# Mutating a helical minibinder against an anti-sigma factor antagonist

A glycine, the only amino acid without a side chain, sits in a helix at the binding site of our target, a bacterial anti-sigma factor antagonist. Serines, hydrophobic residues and charged side chains surround it.

Target sequence: MAQLTIQQRQSGDVTILDLAGKIAIGEGAVVLRQAVHQALEDGKKKLVLHLANVSSVDSSGIGELVSAYTRMSNHGGALKLLALPSKVQDVLMITRLLTVFETFDSEQEALASFQ

Starting minibinder, 86 residues: SKLDKKEYIAKLIVEVYLDIIRNGITDMIWDIFDELHKKFKGSGLDKELDKLKNKIIDIVNKIFKKLIKIFLKIVEKIFKILYKLQ

In silico complex, binder last:
Amino acid sequence: MAQLTIQQRQSGDVTILDLAGKIAIGEGAVVLRQAVHQALEDGKKKLVLHLANVSSVDSSGIGELVSAYTRMSNHGGALKLLALPSKVQDVLMITRLLTVFETFDSEQEALASFQ
Amino acid sequence: SKLDKKEYIAKLIVEVYLDIIRNGITDMIWDIFDELHKKFKGSGLDKELDKLKNKIIDIVNKIFKKLIKIFLKIVEKIFKILYKLQ
């Protein structure tokens, strides 16, 4: 079974990636990297990572979140976080990376932020 | 204890920031090879380009795995000293 699954949704010009499972060294971080890469190849510029069902993140997972943000920004797009679990938020805060991201509790707010 | 928590945080910081740097390097490598695949599309070089990319990425990953181990050992030595002082 995959450690991380990603389902892609579209709402207007915003692409939403519904993550479930672990963003961790090995399969999980690779799955996330590949999904962001594919979205960029498809010309998607507005990305929301829905994190409500992410159960675990390690250092590689945090690194991949930062890399995904940077890659989107470098290609003229944006990546935002939706429904950040408290354990993921805590790790971002401790490592001083929380302020890198715009975060939202509701999908409607995340979508509106792109307007 | 407070020292145990501080040691955990220090190790996490080492791992996260070195992984961020590693990802930046491998992202650039992916970008370069994506352009090479586009430039040589239809030439029959896709397998050779993938082999070269994977070899370079493997080298970068091995270097950073070693760097992380070195930095984590330094953190451990620092905290062994701190534990003796408490």

All structures and binding outcomes here are computed predictions, with no laboratory measurement behind them. Each step mutates the current lead, meaning the best design so far, and is judged against it. Mutated positions lie in the binder's first helix unless stated otherwise.

## Step 1: I9T+E15V

Q: Binder I9 rests against target I94, and binder E15 grazes target S59. Up, down or flat: where does I9T+E15V send predicted binding?

A: Down. T9 keeps the I94 contact and V15 sits more firmly against S59, so the contacts do not explain the loss. Both new residues are beta-branched, and replacing glutamate with valine in particular may make the helix less stable.

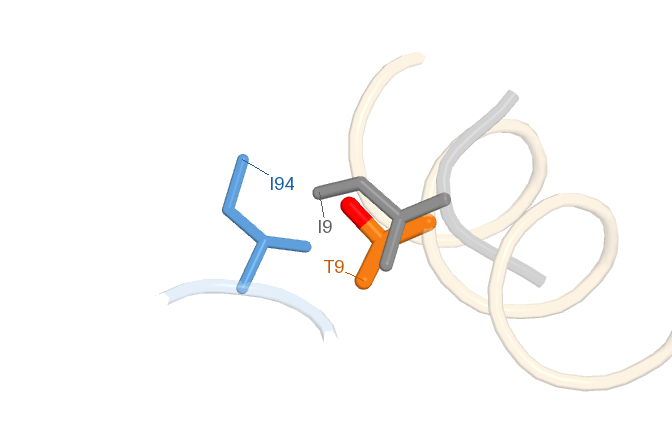
I9T beside target I94, with the old side chain gray, the new one orange and target residues blue. In every panel, a dashed line is a polar contact in that particular model; the description keeps to bonds found in a majority of the models.

## Step 2: I9Q+L12R

Q: Binder I9 and L12 lie against target I94 and T95, respectively. Will I9Q+L12R let the modelled binder engage the target more strongly?

A: No, about as strongly, so the lead stays. Q9 still meets I94, while R12 only brushes T95. A new hydrogen bond from binder R22 to target S60 and a contact between binder N23 and target G63 may compensate.

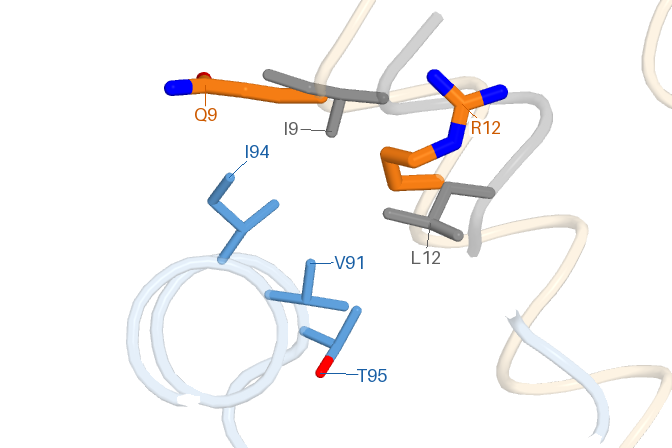
I9Q+L12R with target V91, I94 and T95.

## Step 3: I20Y+D27T

Q: Binder I20 nestles against target V66 and L97, and binder D27 forms a salt bridge with target R33. True or false: I20Y+D27T would cost some predicted binding.

A: True, binding is predicted to fall. The variant cannot be placed reliably on the target, so its contacts are unknown. Tyrosine may crowd the hydrophobic patch, and threonine lacks the charge for a salt bridge.

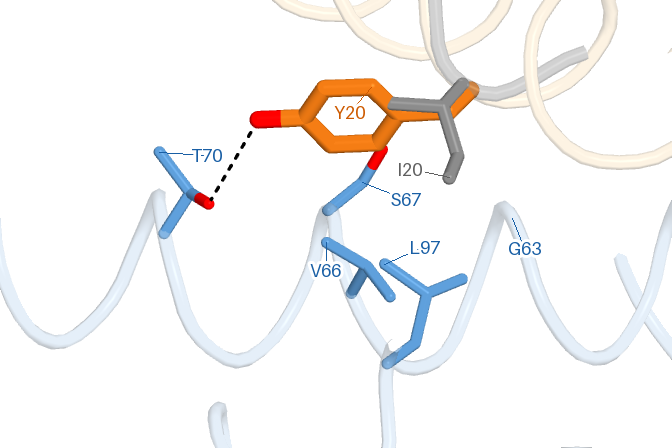
I20Y with target G63, V66, S67 and L97.

## Step 4: E15F

Q: Binder E15 makes only glancing contact with target S59. Relative to the current lead, is E15F predicted to bind more tightly or more loosely?

A: Far more loosely. No dependable bound structure emerges, so contacts cannot explain the drop. A large aromatic ring may be a poor substitute for a charged group at this polar edge.

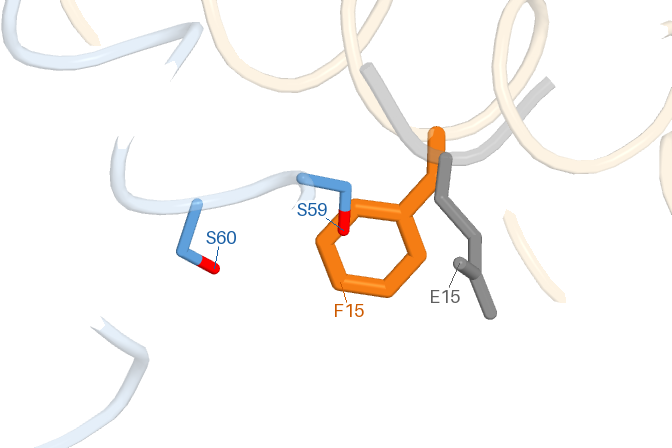
E15F near target S59 and S60.

## Step 5: D19L+N23H

Q: Binder D19 hydrogen-bonds to target S59 and S60, and binder N23 to target S67 and the G63 backbone. State whether D19L+N23H is favourable or unfavourable for predicted binding.

A: Unfavourable. L19 touches both serines and H23 lies over target G63, E64 and S67, but the hydrogen bonds are gone. Binder D27 also loses its bridge to target R33. The new packing probably fails to repay these polar losses.

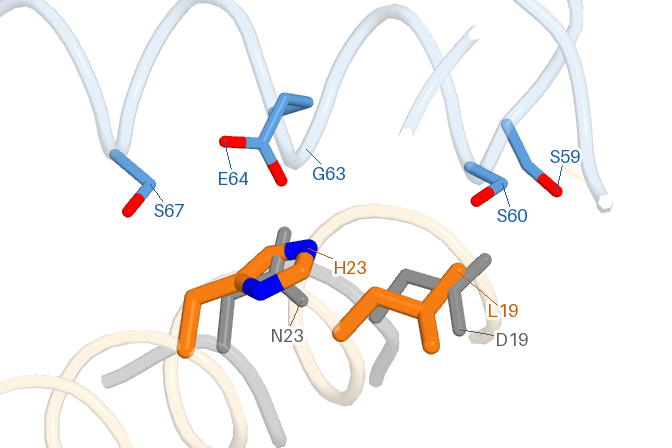
D19L+N23H with target S59, S60, G63, E64 and S67.

## Step 6: I9S+K38E

Q: Binder I9 leans on target I94, while binder K38 has no lasting target contact. Does I9S+K38E leave computed binding up, down or flat?

A: Flat, and neither mutation is kept. S9 scarcely reaches I94, and E38 finds no partner. Binder L12 now contacts I94, perhaps covering for the missing isoleucine.

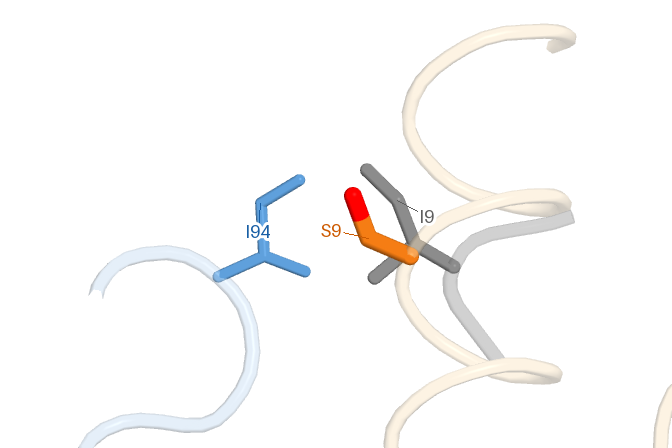
I9S beside target I94.

## Step 7: I9E

Q: Binder I9 offers a hydrophobic side chain to target I94. Is I9E expected to make the binder engage more strongly?

A: Yes, more strongly, and I9E joins the lead. E9 still lies against I94, presumably through its methylene groups. Binder L12 gains target V91 and I94, and binder R22 hydrogen-bonds to target S60. E9 forms no salt bridge with the target, so the benefit may come from a better-seated helix.

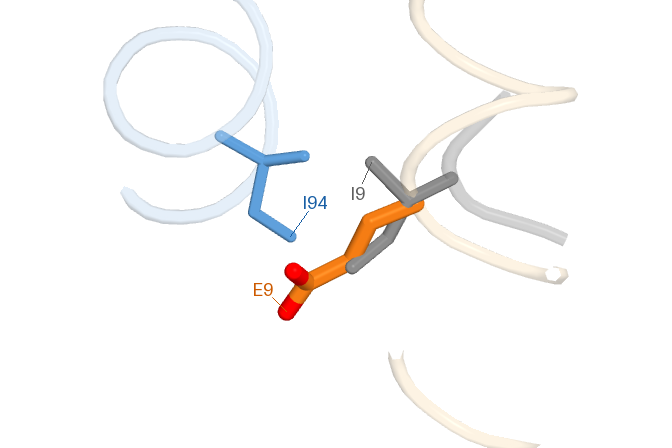
I9E beside target I94.

## Step 8: D19Q+N23L

Q: Binder D19 hydrogen-bonds to target S59 and the S60 backbone, and binder N23 to the backbone of target G63. True or false: D19Q+N23L would cost some predicted binding.

A: False; predicted binding rises, and both mutations are carried forward. Q19 rests on the serines, and L23 covers target G63 and E64. The old hydrogen bonds vanish, as do those from binder R22 and T26 to target S60 and R33. Burying polar groups costs them their water, so an uncharged pair with less polarity may fit more cheaply, though neither mutation can be credited alone.

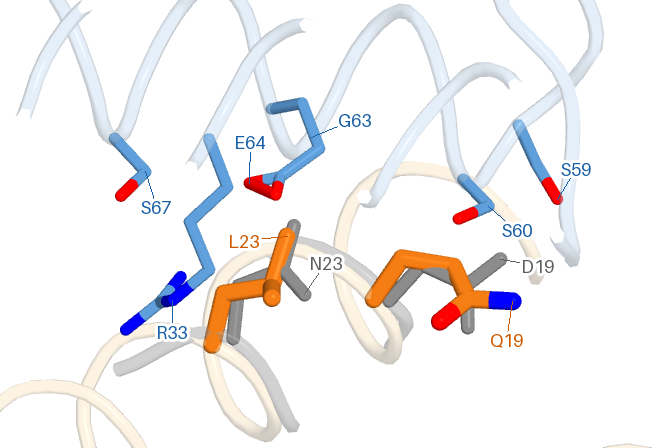
D19Q+N23L with target S59, S60, G63 and E64.

## Step 9: E9F+Y17N

Q: Binder E9 touches target I94. Binder Y17 lies against target T95 and L97 and hydrogen-bonds to the T95 backbone. Is E9F+Y17N modelled as a tighter or a looser binder than the current lead?

A: Looser. F9 stays on I94, but N17 makes no sustained contact. Asparagine is probably too short to replace tyrosine, and giving up E9 may add to the cost.

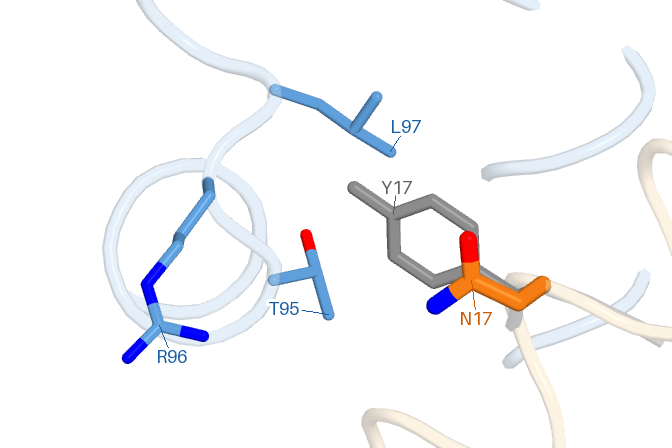
Y17N with target T95, R96 and L97.

## Step 10: I20V+L23Q

Q: Binder I20 spans target V66 and L97, while binder L23 covers target G63 and E64. State whether I20V+L23Q is favourable or unfavourable for computed binding.

A: Unfavourable. V20, one carbon smaller, keeps V66 but loses L97. Q23 retains its neighbours and hydrogen-bonds to E64, and binder D27 gains a salt bridge to target R71. The lost hydrophobic contact may outweigh these polar gains.

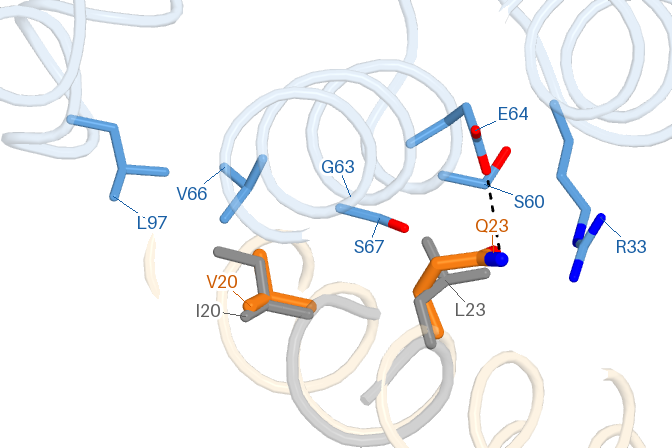
I20V+L23Q with target G63, E64, V66 and L97.

## Step 11: R22D

Q: In the current lead, binder R22 only skims target S60. Up, down or flat: how does R22D affect predicted binding?

A: Down. D22 has no steady partner on the target. The lost contact is small, so charge is a likelier cause: aspartate may be unwelcome near target E64.

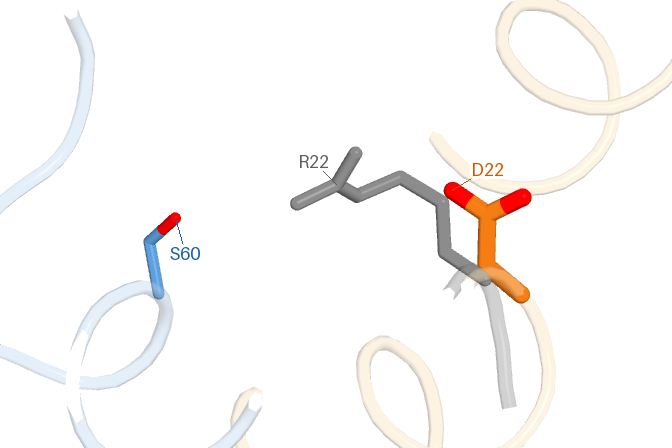
R22D near target S60.

## Step 12: E15T+V16M

Q: Binder E15 grazes target S59, and binder V16 fits among target S59, I62 and T95. Will E15T+V16M let the modelled binder engage more strongly?

A: No, far less strongly, and its placement on the target becomes uncertain. Methionine may overfill the space that valine occupies. However, replacing E15 alone is very costly in step 4, so either mutation could be responsible.

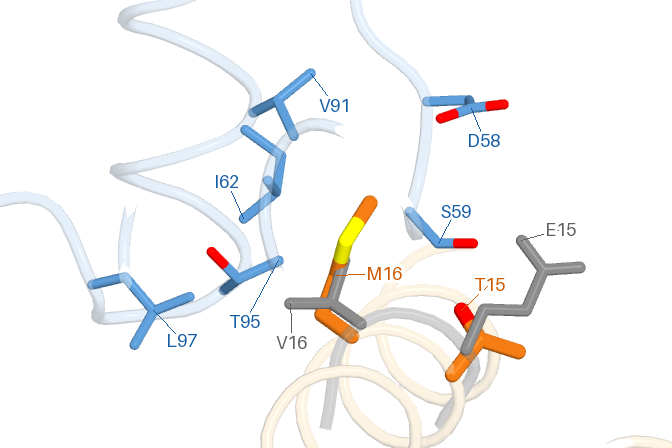
E15T+V16M with target S59, I62, V91 and T95.

## Step 13: E9Q+Q19D

Q: Binder E9 contacts target I94, and binder Q19 rests on target S59 and S60. True or false: E9Q+Q19D would sacrifice some computed binding.

A: True, computed binding drops. Q9 keeps I94, and D19 recovers its hydrogen bonds to S59 and the S60 backbone. The cause may be the charge removed at position 9, the cost of burying one at position 19, or both.

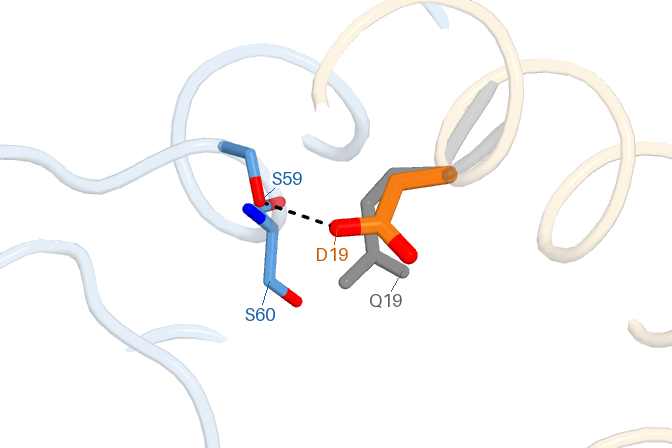
Q19D with target S59 and S60.

## Step 14: L23A+Y83R

Q: Binder L23 sits over target G63 and E64, while binder Y83, in the second helix, has no regular target contact. Is L23A+Y83R predicted to bind more tightly or more loosely than the current lead?

A: More tightly, and both mutations enter the lead. A23 touches only G63, and R83 stays off the interface. Binder R22 gains a salt bridge to E64, while binder T26 and W30 gain contacts with target R33 and Q34, respectively. Alanine opposite glycine plausibly lets the helices draw closer, although an indirect contribution from R83 cannot be excluded.

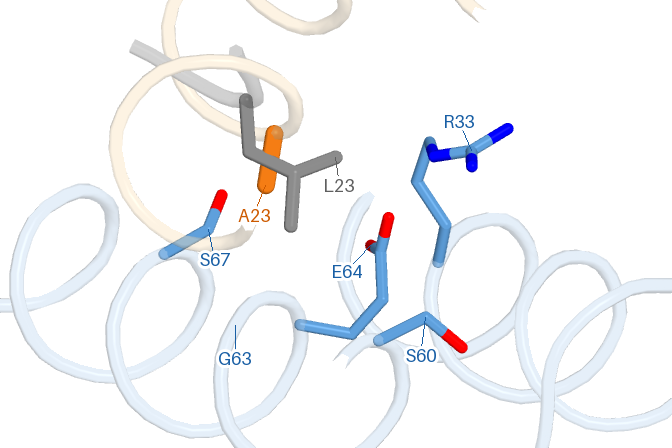
L23A with target R33, G63, E64 and S67.

## Step 15: D31R

Q: Binder D31 forms a salt bridge with target R71. State whether D31R is favourable or unfavourable for predicted binding.

A: Neither; it looks neutral, and the lead keeps D31. R31 finds no stable partner, but binder D27 trades its hydrogen bond to target S67 for a bridge to R71. One acid seems able to stand in for the other.

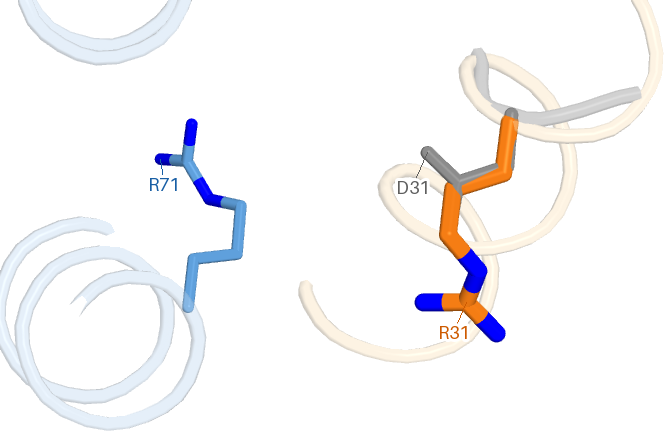
D31R near target R71.

## Step 16: E15L+Y17F

Q: Binder E15 now rests on target S59. Binder Y17 contacts target T95 and L97 and hydrogen-bonds to the T95 backbone. Is modelled binding up, down or flat with E15L+Y17F?

A: Down. L15 keeps S59, but F17 holds neither of tyrosine's partners. Phenylalanine lacks only the hydroxyl, suggesting that the hydrogen bond keeps the ring in place. Losing E15 may also contribute.

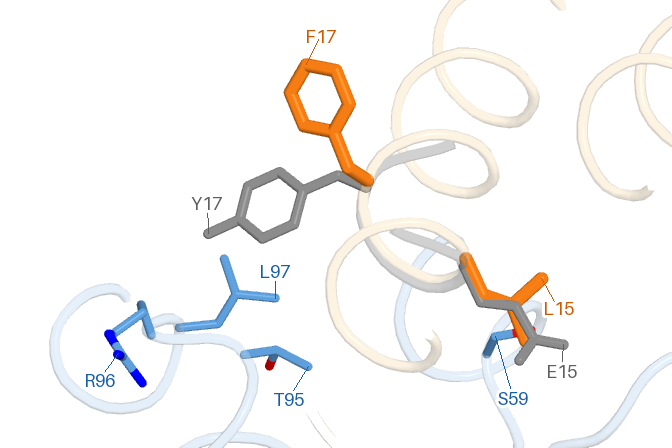
E15L+Y17F with target S59, T95, R96 and L97.

## Step 17: Q19Y+W30L

Q: Binder Q19 meets target S59 and S60, and binder W30 spreads across target R33, Q34 and H37. Is Q19Y+W30L expected to make the binder engage more strongly?

A: No, far less strongly. Y19 adds target I25 to the serines, but L30 loses tryptophan's whole footprint. Binder I20 gains target G63 but loses L97, and binder R22 and D31 lose their salt bridges, although binder D27 gains one to target R71. The pattern suggests that the helix shifts.

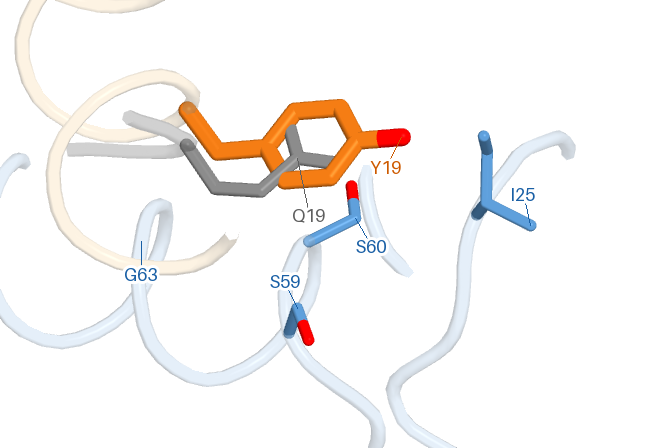
Q19Y with target I25, S59, S60 and G63.

## Step 18: I20K+K65E

Q: Binder I20 presses against target V66 and L97, while binder K65, in the second helix, has no persistent target contact. True or false: I20K+K65E would cost some predicted binding.

A: True, predicted binding weakens. K20 reaches the same two residues, and E65 remains uninvolved. Binder A23 gains target E64, but binder L12 loses target T95. The likely penalty is lysine's charge beside a hydrophobic patch, though K65E is not tested separately.

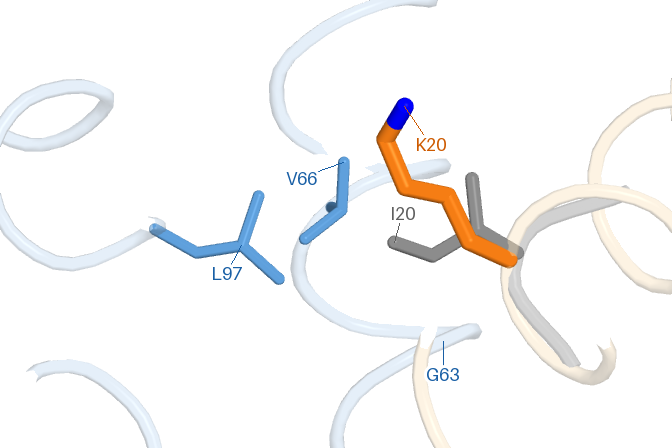
I20K with target G63, V66 and L97.

## Step 19: Y8F+Q19Y

Q: Binder Y8 makes no consistent target contact, and binder Q19 lies against target S59 and S60. Is Y8F+Q19Y computed to be a tighter or a looser binder than the current lead?

A: Looser. Y19 again reaches target I25, and binder R22 again loses its bridge to target E64, this time hydrogen-bonding to S60. Binder D27 gains a bridge to target R71. The repetition suggests that tyrosine disturbs R22, while the larger drop in step 17 hints at a separate cost for losing W30.

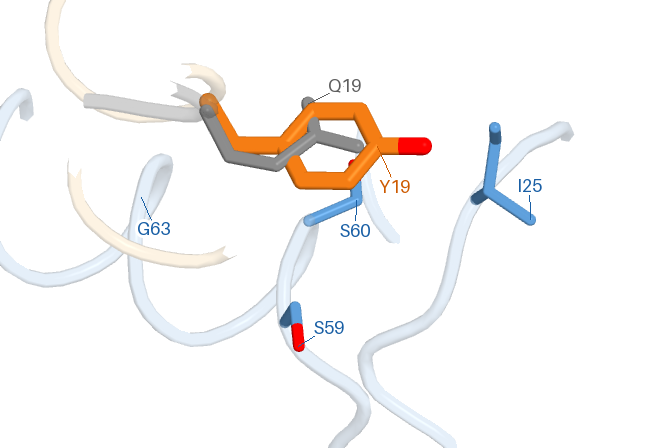
Q19Y beside target I25, S59, S60 and G63.

## What this target wants from a binder

The best design is I9E+D19Q+N23A+Y83R relative to the start, and it is predicted to bind far better, with a confidently modelled interface.

Final sequence: SKLDKKEYEAKLIVEVYLQIIRAGITDMIWDIFDELHKKFKGSGLDKELDKLKNKIIDIVNKIFKKLIKIFLKIVEKIFKILRKLQ

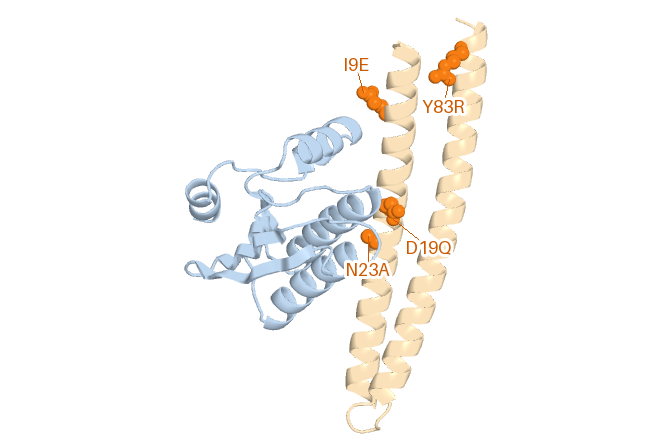
The final complex, with the target pale blue, the binder pale orange and side chains that differ from the start as orange spheres.

The predictions favour one helix laid across target G63, with hydrophobic side chains at its centre. Binder L12 covers target V91, I94 and T95, binder V16 fits against target S59, I62 and T95, and binder I20 spans target V66 and L97. Binder Y17 appears to need its hydroxyl to hold the target backbone at T95. Variants with an aromatic, shorter or charged residue at binder position 20, or methionine at 16, all fare worse, though each carries a second mutation.

Opposite the glycine, the predictions favour a small alanine at binder position 23, with glutamine at 19 against the serines. Tyrosine at 19 is best avoided, and extra hydrogen bonds in this region do not guarantee a gain. Farther along, the broad ring of binder W30 suits target R33, Q34 and H37.

At the edges, the favoured binder has glutamate at 9 and 15 and arginine at 22, facing target E64. Every variant that replaces E15 loses predicted binding, as does reversing the charge at 22. Binder position 31 is more forgiving, probably because binder D27 can also supply an acid to target R71.